The chemical problem at this site was to cover a spread of leucine, valine and methionine side chains while accommodating the polar and charged residues among them. The target was a helix-turn-helix type 11 domain-containing protein from Clostridiaceae, possibly a single domain of it, and the binder was a helical minibinder of 76 residues.

Target sequence: MSKIGISLKILNILLDENIHKTDEISEKVEIPKRIVRWYINGLLEAGMYIESFTGRYGGYVLKKEYCQNNVYKLLTSKSNIKNSAT

Starting binder sequence: SKKRKKKLLKEMGFSPEEQEILAEFSEETIEKMVRVYEKARETKSEETAQLAAIAAAVIFEPSPKGEEILKRLANL

Predicted starting complex, target first:
Amino acid sequence: MSKIGISLKILNILLDENIHKTDEISEKVEIPKRIVRWYINGLLEAGMYIESFTGRYGGYVLKKEYCQNNVYKLLTSKSNIKNSAT
Amino acid sequence: SKKRKKKLLKEMGFSPEEQEILAEFSEETIEKMVRVYEKARETKSEETAQLAAIAAAVIFEPSPKGEEILKRLANL
Repeated sequence: MSKIGISLKILNILLDENIHKTDEISEKVEIPKRIVRWYINGLLEAGMYIESFTGRYGGYVLKKEYCQNNVYKLLTSKSNIKNSAT
Repeated sequence: SKKRKKKLLKEMGFSPEEQEILAEFSEETIEKMVRVYEKARETKSEETAQLAAIAAAVIFEPSPKGEEILKRLANL
């Protein structure tokens, strides 16, 4: 399974905006727990907003509204400078 | 049109198989993907920019279709 494919499976799990424990994600995607964290960091880098909860029963939750705000901020940032590219 | 969507998807580096699957998103959504991809590519790898574009598409066009698209992409 590709790196993008694993990332997309995790994203699909988180789209219901519920808390998902790291063990649950690890089992569903069939990767080690430490690798789940690595993919979560990749999703954060890609502009997703995912809160993490520490501790034995910790996990992750995605917040769609904040994801929309992050994507909107990305689309309206300095890269939209009109630099006279006529 | 489907030809225009696939052209845009190809420009983002998606394979023909990925293009066929992703083209099920609306043309408006694909155009947003391009903007997200191009912005992300300023500082990120092609792979991260592709992920950002797909994630943005799913967030802006939420539906059971988006879940199906993600699953099909993951199984390539």

Nothing was measured in a laboratory: structures and outcomes alike were computational predictions. Each mutant was made from, and compared with, the best design so far, called the reference. Residues belong to the binder unless marked as the target's.

For p.Leu51Trp + p.Ala74Met, the interface was predicted to bind far worse. Leu51, in helix 4, had rested against target Ser7, Leu43 and Ala46. Tryptophan added a hydrogen bond to that serine but exchanged target Ala46 for Gly42, while Met74 in helix 5 extended its reach from target Lys9 to Leu8 and Asn12. The indole may have been too bulky, though neither replacement was tested alone.

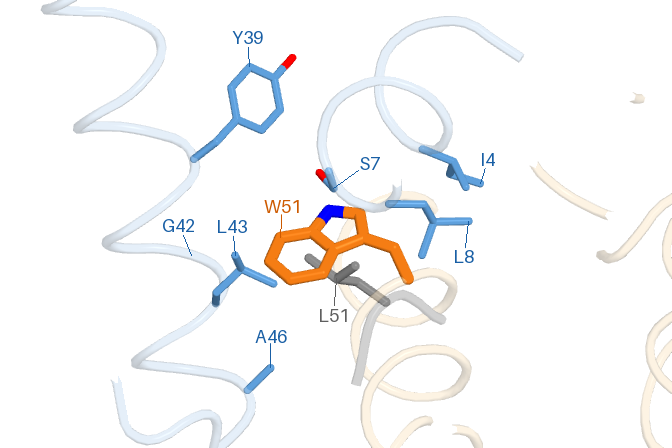
The p.Leu51Trp replacement, with the old side chain gray, the new one orange, and target residues including Ser7, Leu43 and Ala46 blue. Each close-up shows one of several predicted models, with close polar atoms joined by dashes; the text goes by what most predictions agree on, which may be fewer bonds.

With p.Glu67Arg, the binder's modelled hold was stronger, and this mutant became the reference. The helix 5 glutamate had only grazed target Asn12, whereas arginine hydrogen-bonded to that residue's backbone and lay against target Leu15. Removing a negative charge near target Asp16 may have mattered more than these new contacts.

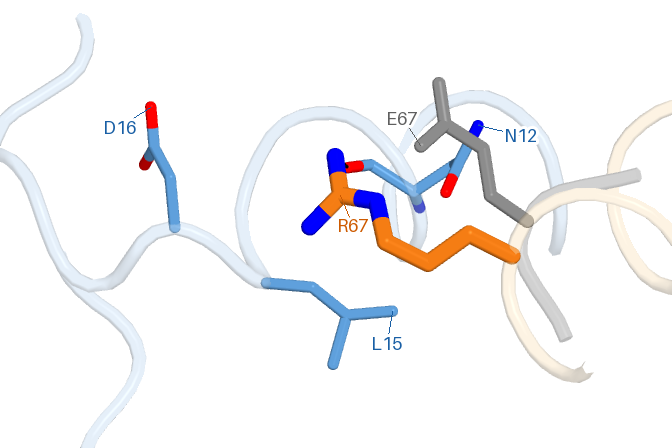
The p.Glu67Arg replacement beside target Asn12, Leu15 and Asp16.

The computed effect of p.Ile59Tyr on binding was strongly negative. In helix 4, Ile59 had touched target Met48, Cys67 and Gln68. Tyrosine kept the latter two and reached target Lys64 and Val71, but left the methionine. A long, polar-tipped ring probably fitted this spot less well than a compact aliphatic group.

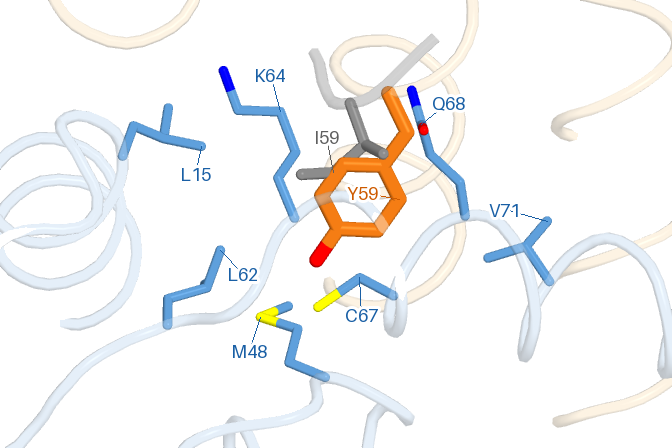
The p.Ile59Tyr replacement among target Met48, Lys64, Cys67, Gln68 and Val71.

The replacement p.Leu70Phe made predicted binding much weaker. This helix 5 position stayed on target Leu8 and Leu11 but traded target Asn12 for Leu15. Ile59 and Phe60 also lost contacts, suggesting that the rigid ring altered how the neighbouring helix sat.

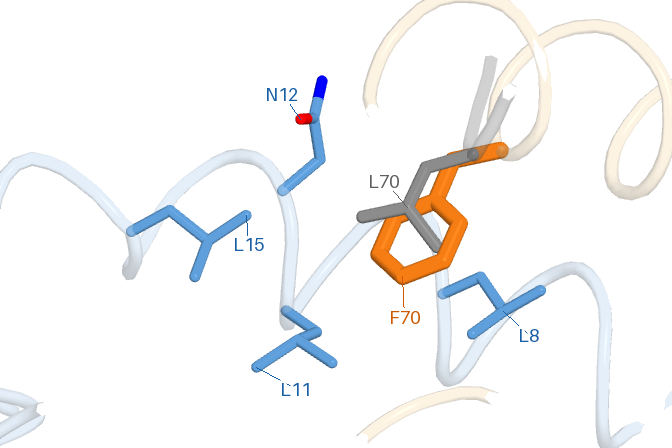
The p.Leu70Phe replacement with target Leu8, Leu11, Asn12 and Leu15.

The p.Glu47Arg mutant was expected to bind worse. Glu47, in helix 4, had lain against target Lys3, and arginine moved to target Ile4 instead. The charge reversal plausibly turned attraction to the lysine into repulsion.

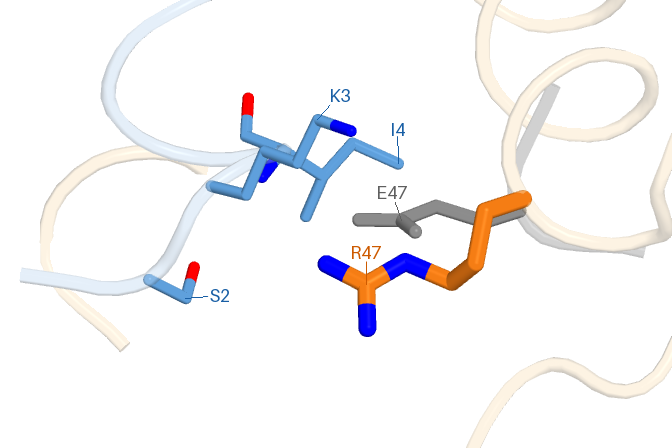
The p.Glu47Arg replacement near target Ser2, Lys3 and Ile4.

In p.Ala52Thr + p.Lys71Ile, the computed hold was essentially unchanged, and the reference stayed. Thr52 in helix 4 kept alanine's contact with target Ala46 and hydrogen-bonded to its backbone, while position 71 in helix 5 merely brushed target Asn12 either way. Ile59 lost its contact with target Met48 and its backbone hydrogen bond to target Gln68, without evident net cost.

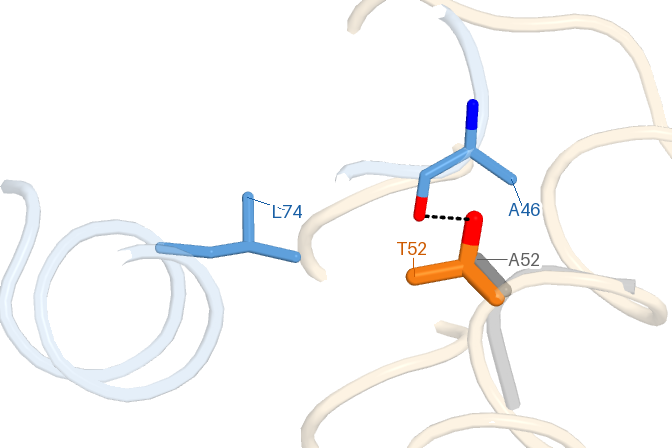
The p.Ala52Thr replacement with target Ala46 and Leu74.

The predicted effect of p.Ala40Ile on binding was positive, and it was carried forward. Ala40, in helix 3, had made no consistent contact, whereas isoleucine reached target Leu74. The added hydrophobic burial apparently outweighed the loss of a contact between Lys44 and target Glu45.

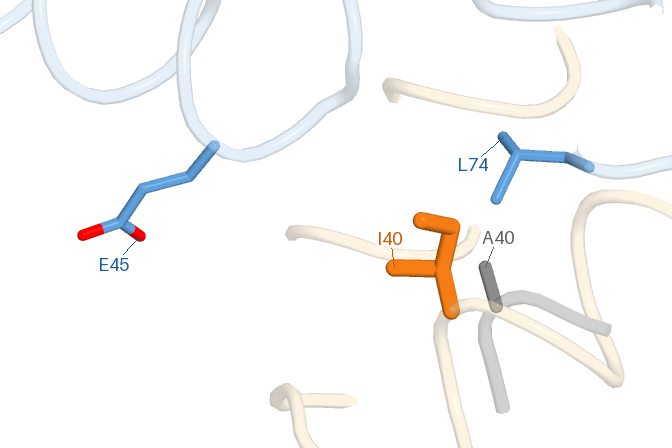
The p.Ala40Ile replacement with target Glu45 and Leu74.

Introducing p.Arg67Gln left modelled binding about the same, so arginine stayed. Glutamine gave up the hydrogen bonds to target Asn12 and only skimmed that residue and target Leu15. Those bonds therefore looked dispensable, supporting the idea that the earlier gain came from removing glutamate.

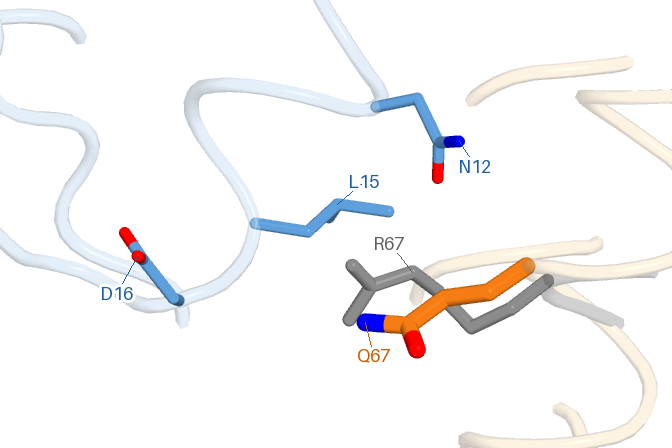
The p.Arg67Gln replacement beside target Asn12, Leu15 and Asp16.

For p.Gln50Tyr + p.Ala74Met, the interface was predicted to bind much as before, and neither replacement was kept. Gln50 in helix 4 had scarcely reached target Ile4, and tyrosine found no lasting partner. Met74 added target Asn12 to alanine's contacts with target Leu8 and Lys9, but Leu73 came off that leucine. Methionine's apparent harmlessness here pointed toward tryptophan as the trouble in the first mutant.

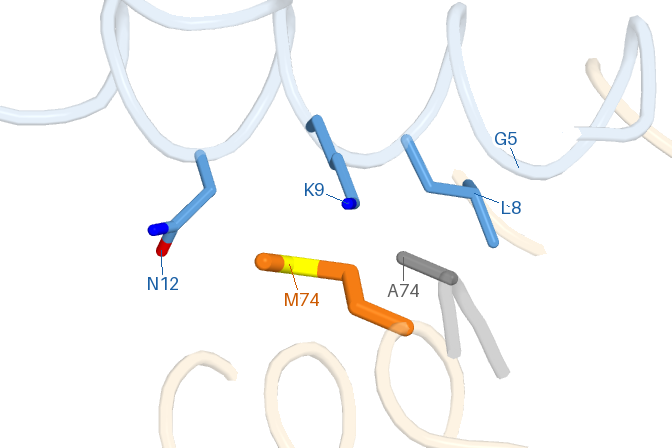
The p.Ala74Met replacement near target Gly5, Leu8, Lys9 and Asn12.

With p.Ala52Ile + p.Ala55Tyr, the modelled hold was far weaker. These helix 4 alanines had faced target Ala46 and Met48, respectively. Both contacts persisted, and tyrosine also reached target Leu11, Leu62, Cys67 and Val71, but Thr48, Leu51 and Ile59 lost contacts. The extra bulk may have wedged the helix away, though this pair could not show which replacement was responsible.

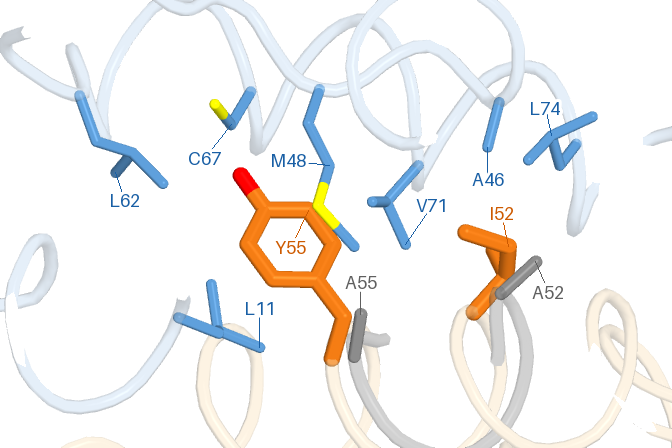
The p.Ala52Ile + p.Ala55Tyr replacements among target Leu11, Ala46, Met48, Leu62, Cys67 and Val71.

The computed effect of p.Ala56Leu on binding was negative. This helix 4 position met target Val71 before and after, and Glu47 gained a hydrogen bond to the backbone of target Ile4. The contacts did not explain the decline, although crowding was possible.

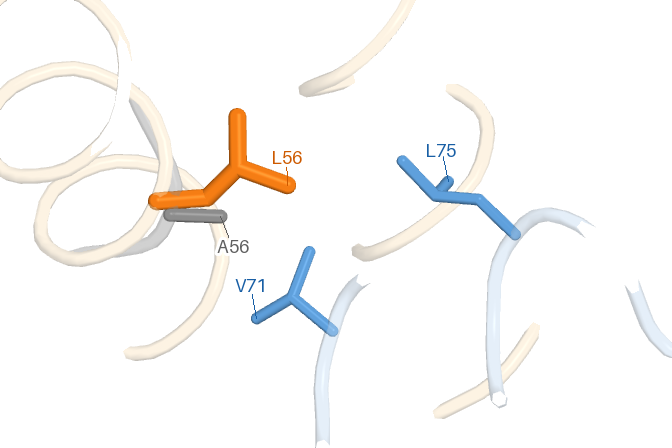
The p.Ala56Leu replacement beside target Val71 and Leu75.

The replacement p.Phe60Pro made predicted binding much weaker. Phe60, in helix 4, had covered target Gln68 and Val71, whereas proline touched target Thr76. Ile40, Ala56 and Ile59 all lost contacts too. Proline lacks an amide hydrogen and restricts the backbone, so it probably distorted this end of the helix.

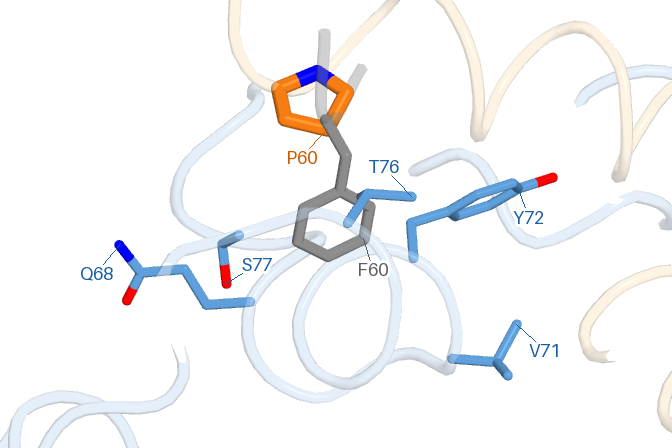
The p.Phe60Pro replacement with target Gln68, Val71 and Thr76.

The p.Glu18Gln + p.Phe60Leu mutant was expected to bind better and became the reference. Gln18 in helix 2 lightly touched target Ile4, where glutamate had made no stable contact. Leu60 kept target Val71 but released Gln68, while Val36 and Lys39 gained contacts with target Leu74 and Ser77, respectively. A smaller hydrophobic residue may have let helix 3 settle closer, but the credit could not be divided between the replacements.

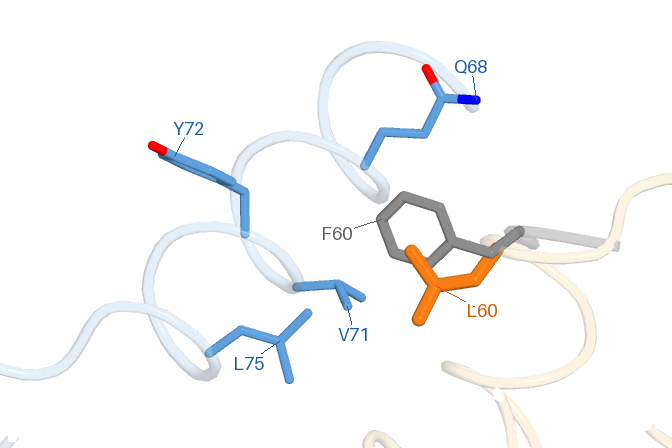
The p.Phe60Leu replacement near target Gln68, Val71, Tyr72 and Leu75.

In p.Leu60Ile, the computed hold was about the same, and leucine was retained. Both isomers sat on target Val71, and Ile59 regained its backbone hydrogen bond to target Gln68. The position seemed indifferent to where the side chain branched.

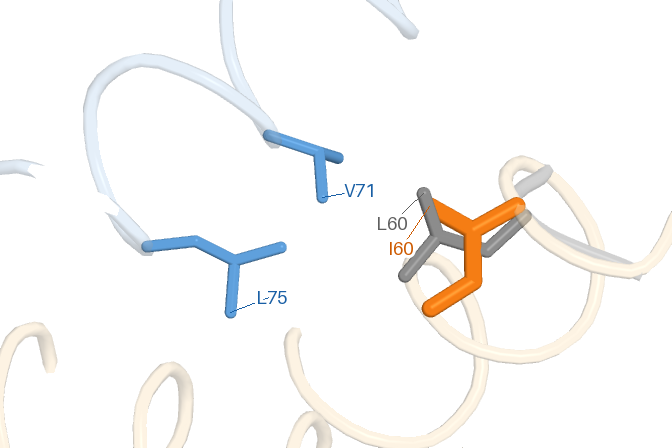
The p.Leu60Ile replacement beside target Val71 and Leu75.

The predicted effect of p.Lys39Met + p.Leu70Pro on binding was negative. In helix 3, Met39 kept target Ser77 but swapped target Leu74 for Lys78. Pro70 no longer reached target Leu11, and Arg67 disengaged from target Asn12 and Leu15. A shorter side chain and a strained helix 5 were plausible causes, although methionine could have contributed.

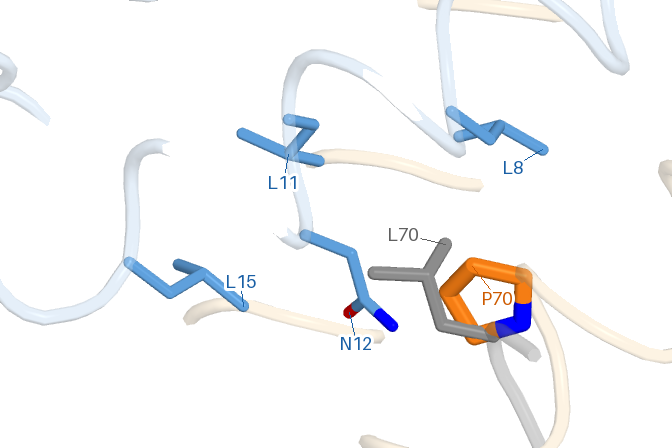
The p.Leu70Pro replacement with target Leu8, Leu11, Asn12 and Leu15.

On its own, p.Ala52Ile made modelled binding far weaker. Isoleucine still touched target Ala46, but Leu51 lost that residue and Thr48 lost target Glu45, as in the pairing with p.Ala55Tyr. Isoleucine alone thus sufficed for a large decline. Since threonine, also beta-branched, had been tolerated in a pair, size was the likelier limit.

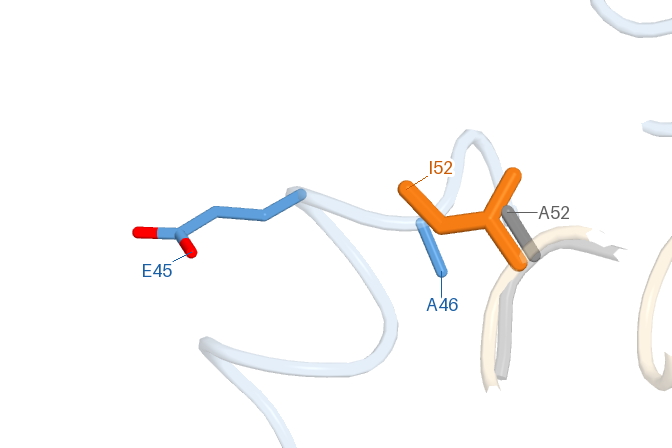
The p.Ala52Ile replacement beside target Glu45 and Ala46.

For p.Arg35Ile + p.Leu60Ile, the interface was predicted to bind about equally well, and the reference stood. Ile35 in helix 3 stayed against target Leu75 without arginine's hydrogen bond to its backbone. Ile60 touched target Tyr72 as well as Val71, while Lys39 left target Ser77. The lost bond appeared either unimportant or offset by new packing.

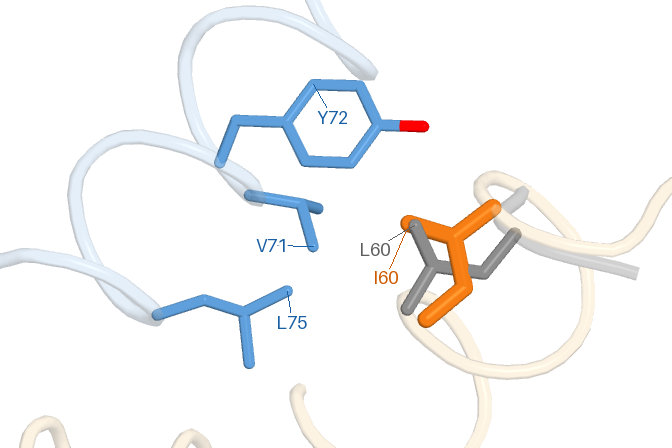
The p.Leu60Ile replacement with target Val71, Tyr72 and Leu75.

The best design overall carried p.Glu18Gln + p.Ala40Ile + p.Phe60Leu + p.Glu67Arg. It was predicted to bind far better than the starting binder, with a confidently modelled interface.

Final binder sequence: SKKRKKKLLKEMGFSPEQQEILAEFSEETIEKMVRVYEKIRETKSEETAQLAAIAAAVILEPSPKGREILKRLANL

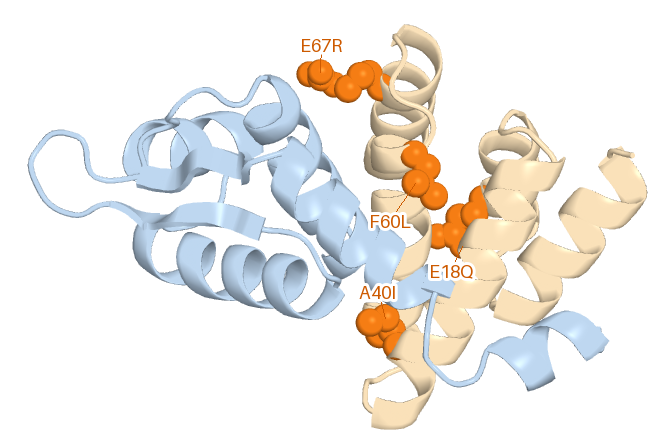
The final complex, with the target pale blue, the binder pale orange and the side chains that differ from the start as orange spheres.

The predictions favored compact side chains along helix 4: Leu51 against target Ser7, Leu43 and Ala46, Ile59 against target Met48, Cys67 and Gln68, and leucine or isoleucine at 60 against target Val71. Small residues suited 52 and 56, facing target Ala46 and Val71, while Ala55, on target Met48, was never varied alone. On either flank, they favored Ile40 on target Leu74 and Leu70 on target Leu8 and Leu11, along with arginine or glutamine rather than glutamate at 67, by target Asn12. They disfavored arginine at 47, isoleucine at 52, leucine at 56, the aromatic rings tried at 59 and 70, and proline at 60. The evidence against tryptophan at 51 and proline at 70 came only from paired replacements.